Q: The target is elongation factor Ts from Methylacidiphilum infernorum, and the binder is a 69-residue miniprotein.

Target sequence: MANSLSVHLVKELREKTGAAIMDCKKALEVSKGDIDEAEKWLRQQGIAKAKKKSERLTPEGVIASYIHAGDKIGVLVEVNCETDFVARTPTFKELAKEVAIQIAAASPRFLSKEDIPKEVLDEERQKIIESLKGQNKEDLDKVVQEKLEKFIVDSCLLEQPFVKDQSITVRDLICQRIAQIGENIVVRRFVRFQLGEEIEN

Starting design: MSLEEVKKIVIAEMGKIGAQNPKFRKIFEDLKIEMINSDSVDSPESYIFIYKMFLELVKEEKEKEKKNQ

Computed backbone of the complex, before any changes:
């Protein structure tokens, strides 16, 4: 009875989170069978595990591609891991494809918030301030910061809500995969083409 | 039985089942990654639990295929 119920709950949590089986089992034990609390616990543990691994070199990986239906949007993305063994697994390749689909769908300009040039942030801040000019708002600095944060979330791949599960970010997805696979994983670079887009010189 | 002996047996048995069907092979490959790389798979009981989970996932996949026929 108890082993059967434990297998069922572990399977359900794994389907919901993508976490490794034994991590799901531990989360349910810590959370006394509460799936929602177990999910919160796994998110925190995934962040901790990813942080421990974040300095490891990632010399291996794949180039993933995605052409959206209709042939108007194309993506290439480089996703790195530690070993060629992991790079060749379906689990790793599926992650890389999910990232490519994300880029196609959500059109990020940068990899992470740390990659945004200061001049781009300053320009966006000034646009927001100008758009609020003449408005009688009590805490204008707070409104500017909230709008700037929305710009960051929308523009940075790692900070975007994951299109297949909007309750997590792409950064959270990668942390979950690092915890599941046991290797550091880095999205190194990407390109997105849209037919007819302006080309910067 | 040692941890390494249990690990080898579990992987071999899962591999035999995985060879029967591409969908079973995918299940096997995913769980194999977890067994090799996870810090939480550190005892014979852990490998046995993963094997039980593998069998359940294969059973569900077999049931889906019957419904689609």

How does this design sit on the target?

A: Binder helix 3 lays F49, I50 and M53 against a hydrophobic patch around target V7, V10, I21 and M22. From helix 2, D30 hydrogen-bonds to target T91, E34 forms a salt bridge with target R14, and N37 reaches the backbone of target I181. All structures and outcomes here come from computational modelling and scoring of the interface, not from experiment.

Q: With that design as the reference, what does Q20E+I33A do?

A: It comes out slightly ahead in the prediction and becomes the reference. Binder position 20 has no lasting target contact either way. Alanine gives up most of I33's packing against target T89 and I181, while binder D30 gains contacts with target P90 and the T91 backbone. The smaller side chain may let the helix settle differently.

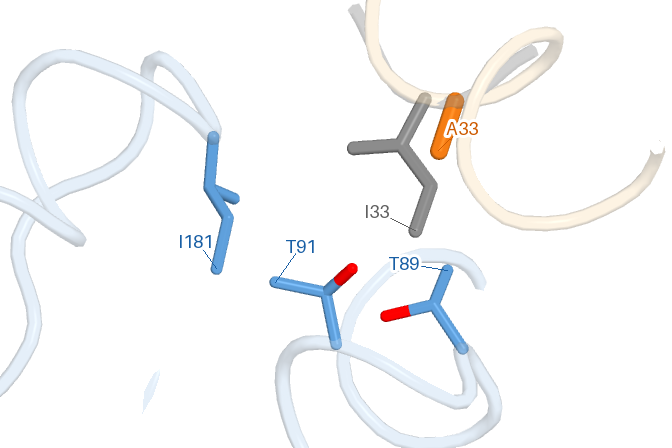
Binder I33A beside target T89, T91 and I181, with the old side chain gray, the new one orange and target residues blue. In every panel, a dashed line is a polar contact in that particular model; the text counts only contacts that most of the models share.

Q: What about E34L+N37Y?

A: This variant is predicted to weaken binding greatly. Binder E34 pairs with target R14 and hydrogen-bonds to target Q180 and the I21 backbone, none of which leucine's side chain can do. Tyrosine may also disrupt N37's bond to target I181. The binder cannot be placed reliably, so these explanations are inferences.

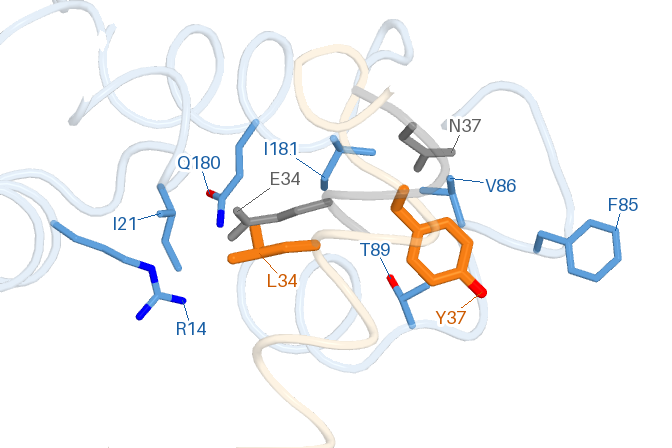
Binder E34L+N37Y with target R14, I21, F85, Q180 and I181.

Q: And D39E+I50V?

A: It comes out about level, so the reference stays. Binder D39 only grazes target K53, E39 finds no regular partner, and valine meets target M22 as isoleucine does. Elsewhere, new packing may offset the loss of binder D30's bonds to target T91.

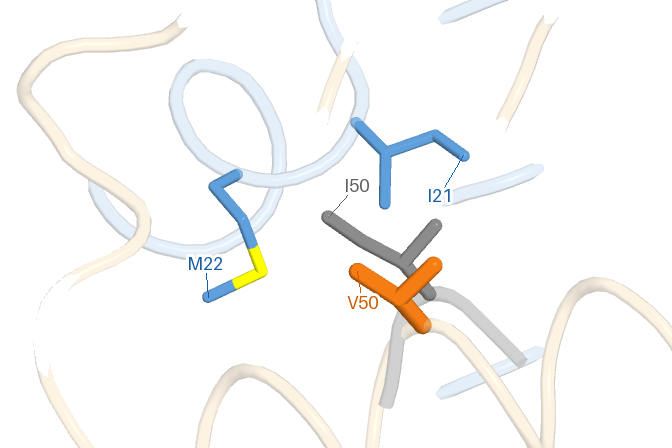
Binder I50V with target I21 and M22.

Q: How does D30M+N37R fare?

A: It is inferior by the score. Both substitutions replace short hydrogen-bonding groups, D30 at target T91 and N37 at target I181. Longer side chains may fit these sites poorly, though the variant's placement is too uncertain to show it.

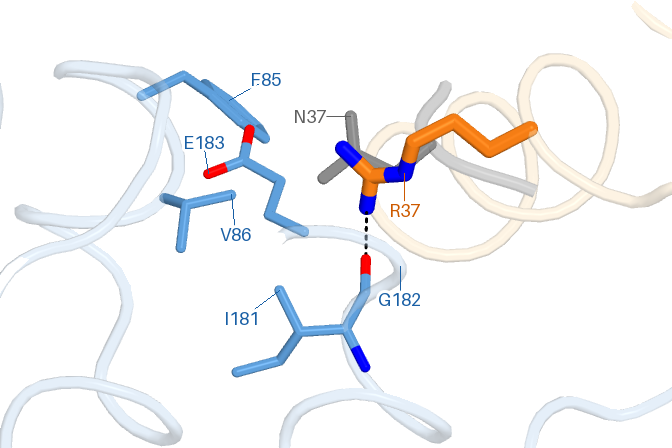
Binder N37R with target F85, V86, I181, G182 and E183.

Q: What happens with S46H+F49N?

A: Binding is predicted to weaken. In the reference, S46 rests against target M22, and F49 nestles among target V7, V10, I21, M22 and K25. No dependable arrangement emerges for the variant, but polar asparagine is probably a poor filler for that largely greasy site.

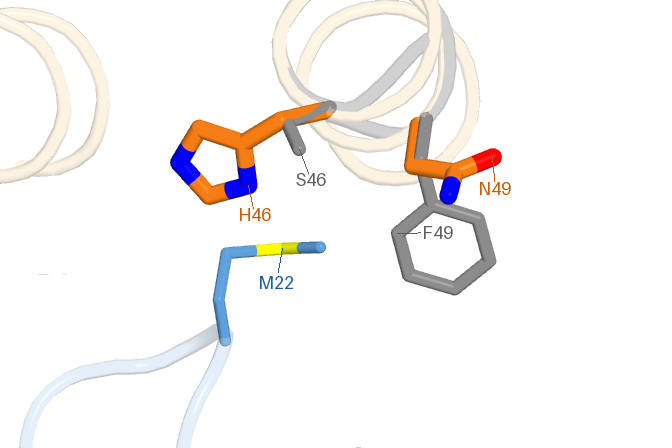
Binder S46H+F49N near target M22, with the old binder laid onto the new pose.

Q: And K26V+E56S?

A: Predicted binding is essentially unchanged, and neither substitution is kept. Valine lies against target P90 just as lysine does, while binder position 56 trades packing with target V7 for a hydrogen bond to target K11.

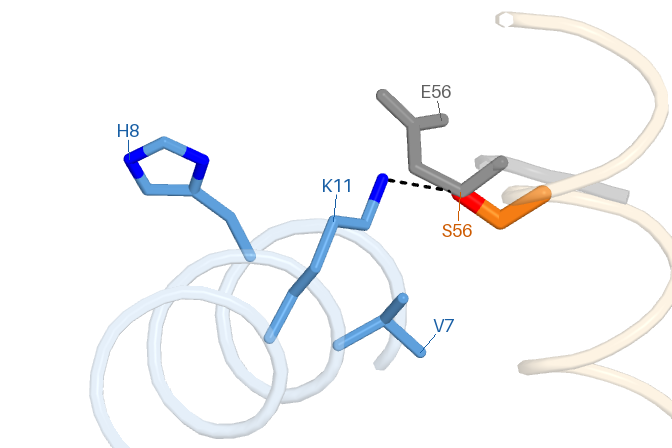
Binder E56S with target V7, H8 and K11.

Q: What does S46F+I50W give?

A: It falls behind in the prediction. Both original residues already touch target M22, so two bulky rings may crowd it. The new contacts are unknown because the model cannot position this variant with confidence.

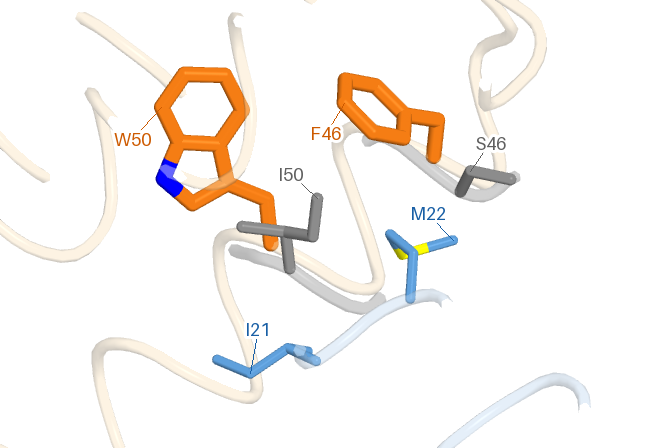
Binder S46F+I50W with target I21 and M22.

Q: How about F49I+L57E?

A: By the score it is inferior, and its position on the target is unresolved. Isoleucine is hydrophobic but may not span the patch that F49's ring covers. Binder L57, which leans on target K11, changes too, so the effects cannot be separated.

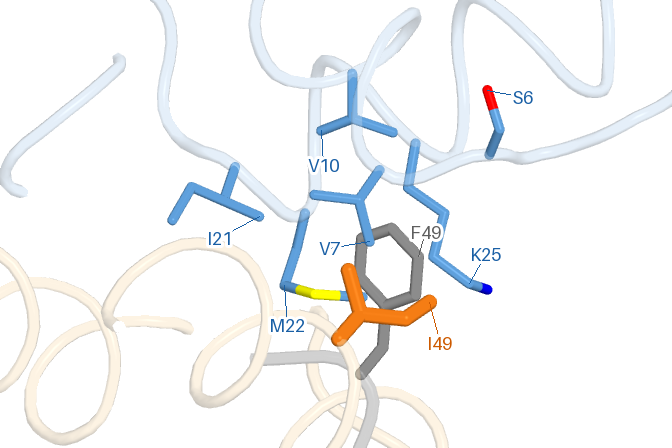
Binder F49I with target S6, V7, V10, I21, M22 and K25.

Q: And V41M+M53I+L57E?

A: This variant is predicted to strengthen binding and becomes the reference. I53 keeps methionine's contacts with target V7, V10, K11 and I21, while M41 only brushes target M22 and E57 only brushes target K11, both looser than before. The contacts do not explain the gain. L57E is tolerated here, which points toward F49I as the trouble in the previous variant.

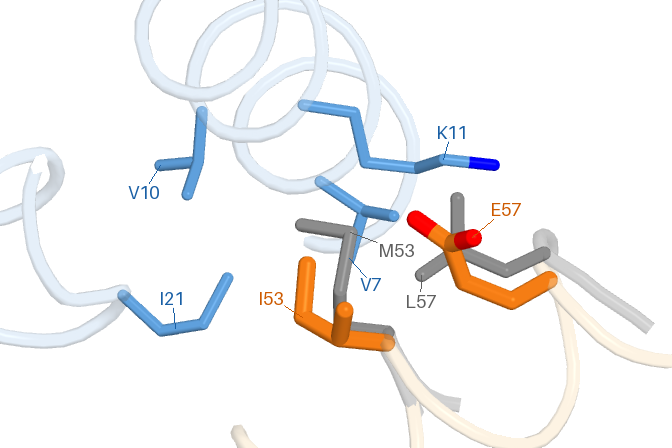
Binder M53I+L57E with target V7, V10, K11 and I21.

Q: What does D30E+A33T+E57L do?

A: It is probably inferior by the score and is set aside. E30 forms a salt bridge with target R14 but abandons target P90 and T91. T33 loses alanine's contact with target F85, while L57 restores packing against target K11. The new charge pair may not repay those losses along helix 2.

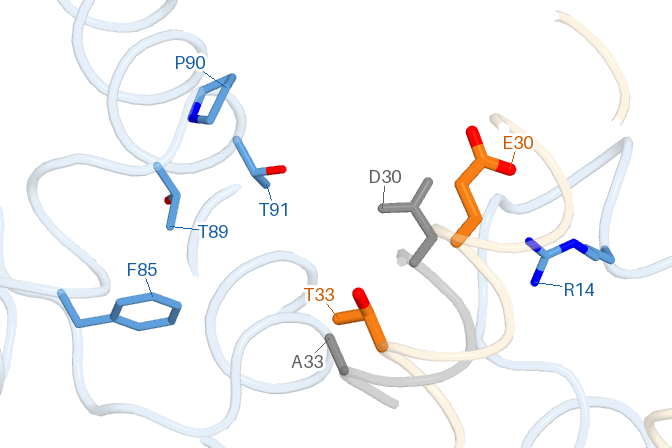
Binder D30E+A33T with target R14, F85, T89, P90 and T91.

Q: What about A33V+I50Y?

A: It probably comes out behind in the prediction. Valine reaches target T89 and I181 as well as F85, and tyrosine keeps I50's partners, target I21 and M22. Binder E56 loses contact with target K11, but no clear cause stands out. Touching more residues does not by itself improve a design.

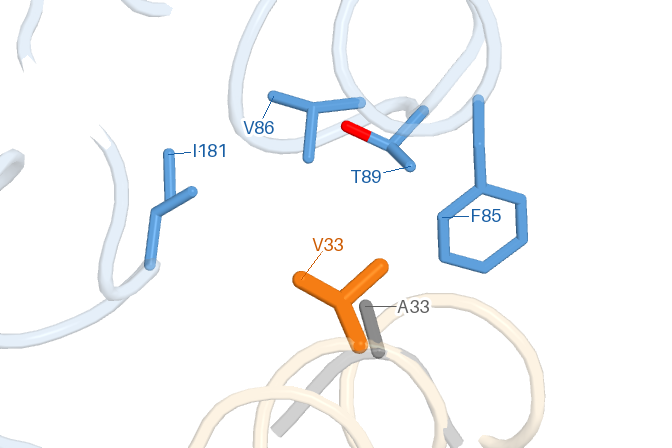
Binder A33V with target F85, V86, T89 and I181.

Q: And D30S+S40N?

A: The pair is predicted to weaken binding. S30 hydrogen-bonds to target R14 and T91, and N40 adds a bond to target D23. However, serine lacks aspartate's packing against target P90 and T91 and its bond to the T91 backbone, which may matter more.

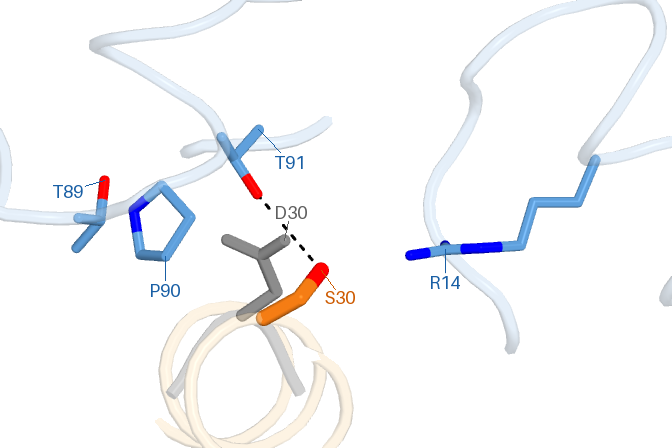
Binder D30S with target R14, T89, P90 and T91.

Q: How does K26E fare?

A: It is superior by the score and is carried forward. Glutamate still lies against target P90. Binder K32 gains contact with target F85 and binder N37 with target G182, while binder S40 leaves target M22. Since the variant carrying neutral V26 comes out level, the negative charge itself may help, although no salt bridge appears for it.

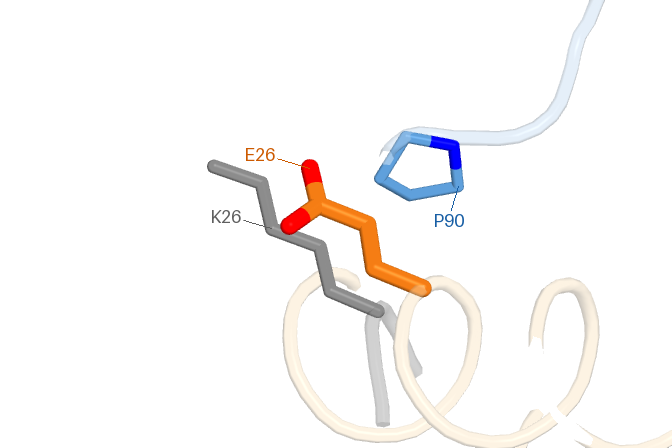
Binder K26E with target P90.

Q: What about E29M+N68A?

A: It comes out ahead in the prediction and becomes the reference. Binder E29 only skims target F85, R88, T89 and P90, whereas methionine settles against R88 and T89, plausibly because its flexible nonpolar chain suits their carbon atoms. Binder position 68 makes no stable contact before or after, so E29M is the likelier contributor, though no variant isolates it.

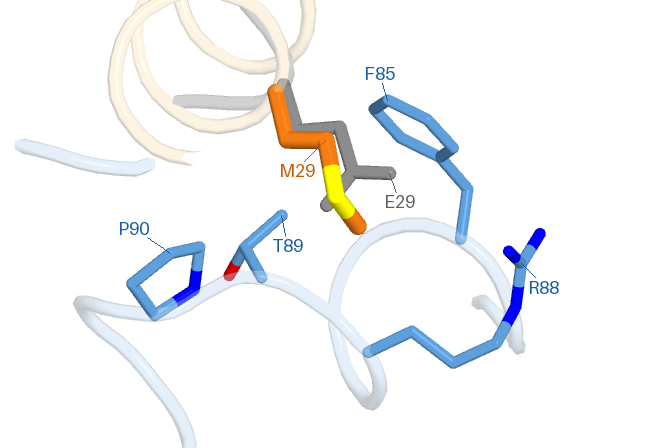
Binder E29M with target F85, R88, T89 and P90.

Q: Which design is best overall?

A: The one carrying Q20E+K26E+E29M+I33A+V41M+M53I+L57E+N68A. It is far superior to the start by the score, and its interface is predicted with moderate confidence.

Final sequence: MSLEEVKKIVIAEMGKIGAENPKFREIFMDLKAEMINSDSMDSPESYIFIYKIFLEEVKEEKEKEKKAQ

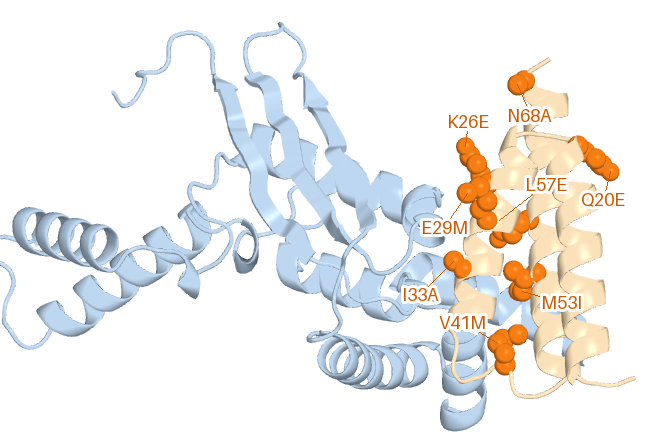
The whole final complex, with the target pale blue, the binder pale orange and side chains that differ from the start as orange spheres.

Q: What does this target want from a binder?

A: On binder helix 2, the predictions favor precise polar contacts: aspartate at 30 for target T91, glutamate at 34 for target R14 and the I21 backbone, and asparagine at 37 for the backbone of target I181. Around them they favor glutamate at 26, methionine at 29 and a small alanine at 33, facing the target stretch from F85 to P90.

On helix 3, they favor phenylalanine at 49 and isoleucines at 50 and 53 over the hydrophobic patch, with a small residue at 46 beside target M22. Binder E56, E57 and E60 gather around target K11.

The predictions discourage replacing the polar anchors, removing the ring at 49, or adding bulk at 33, 46 and 50, though these lessons rest on combined substitutions.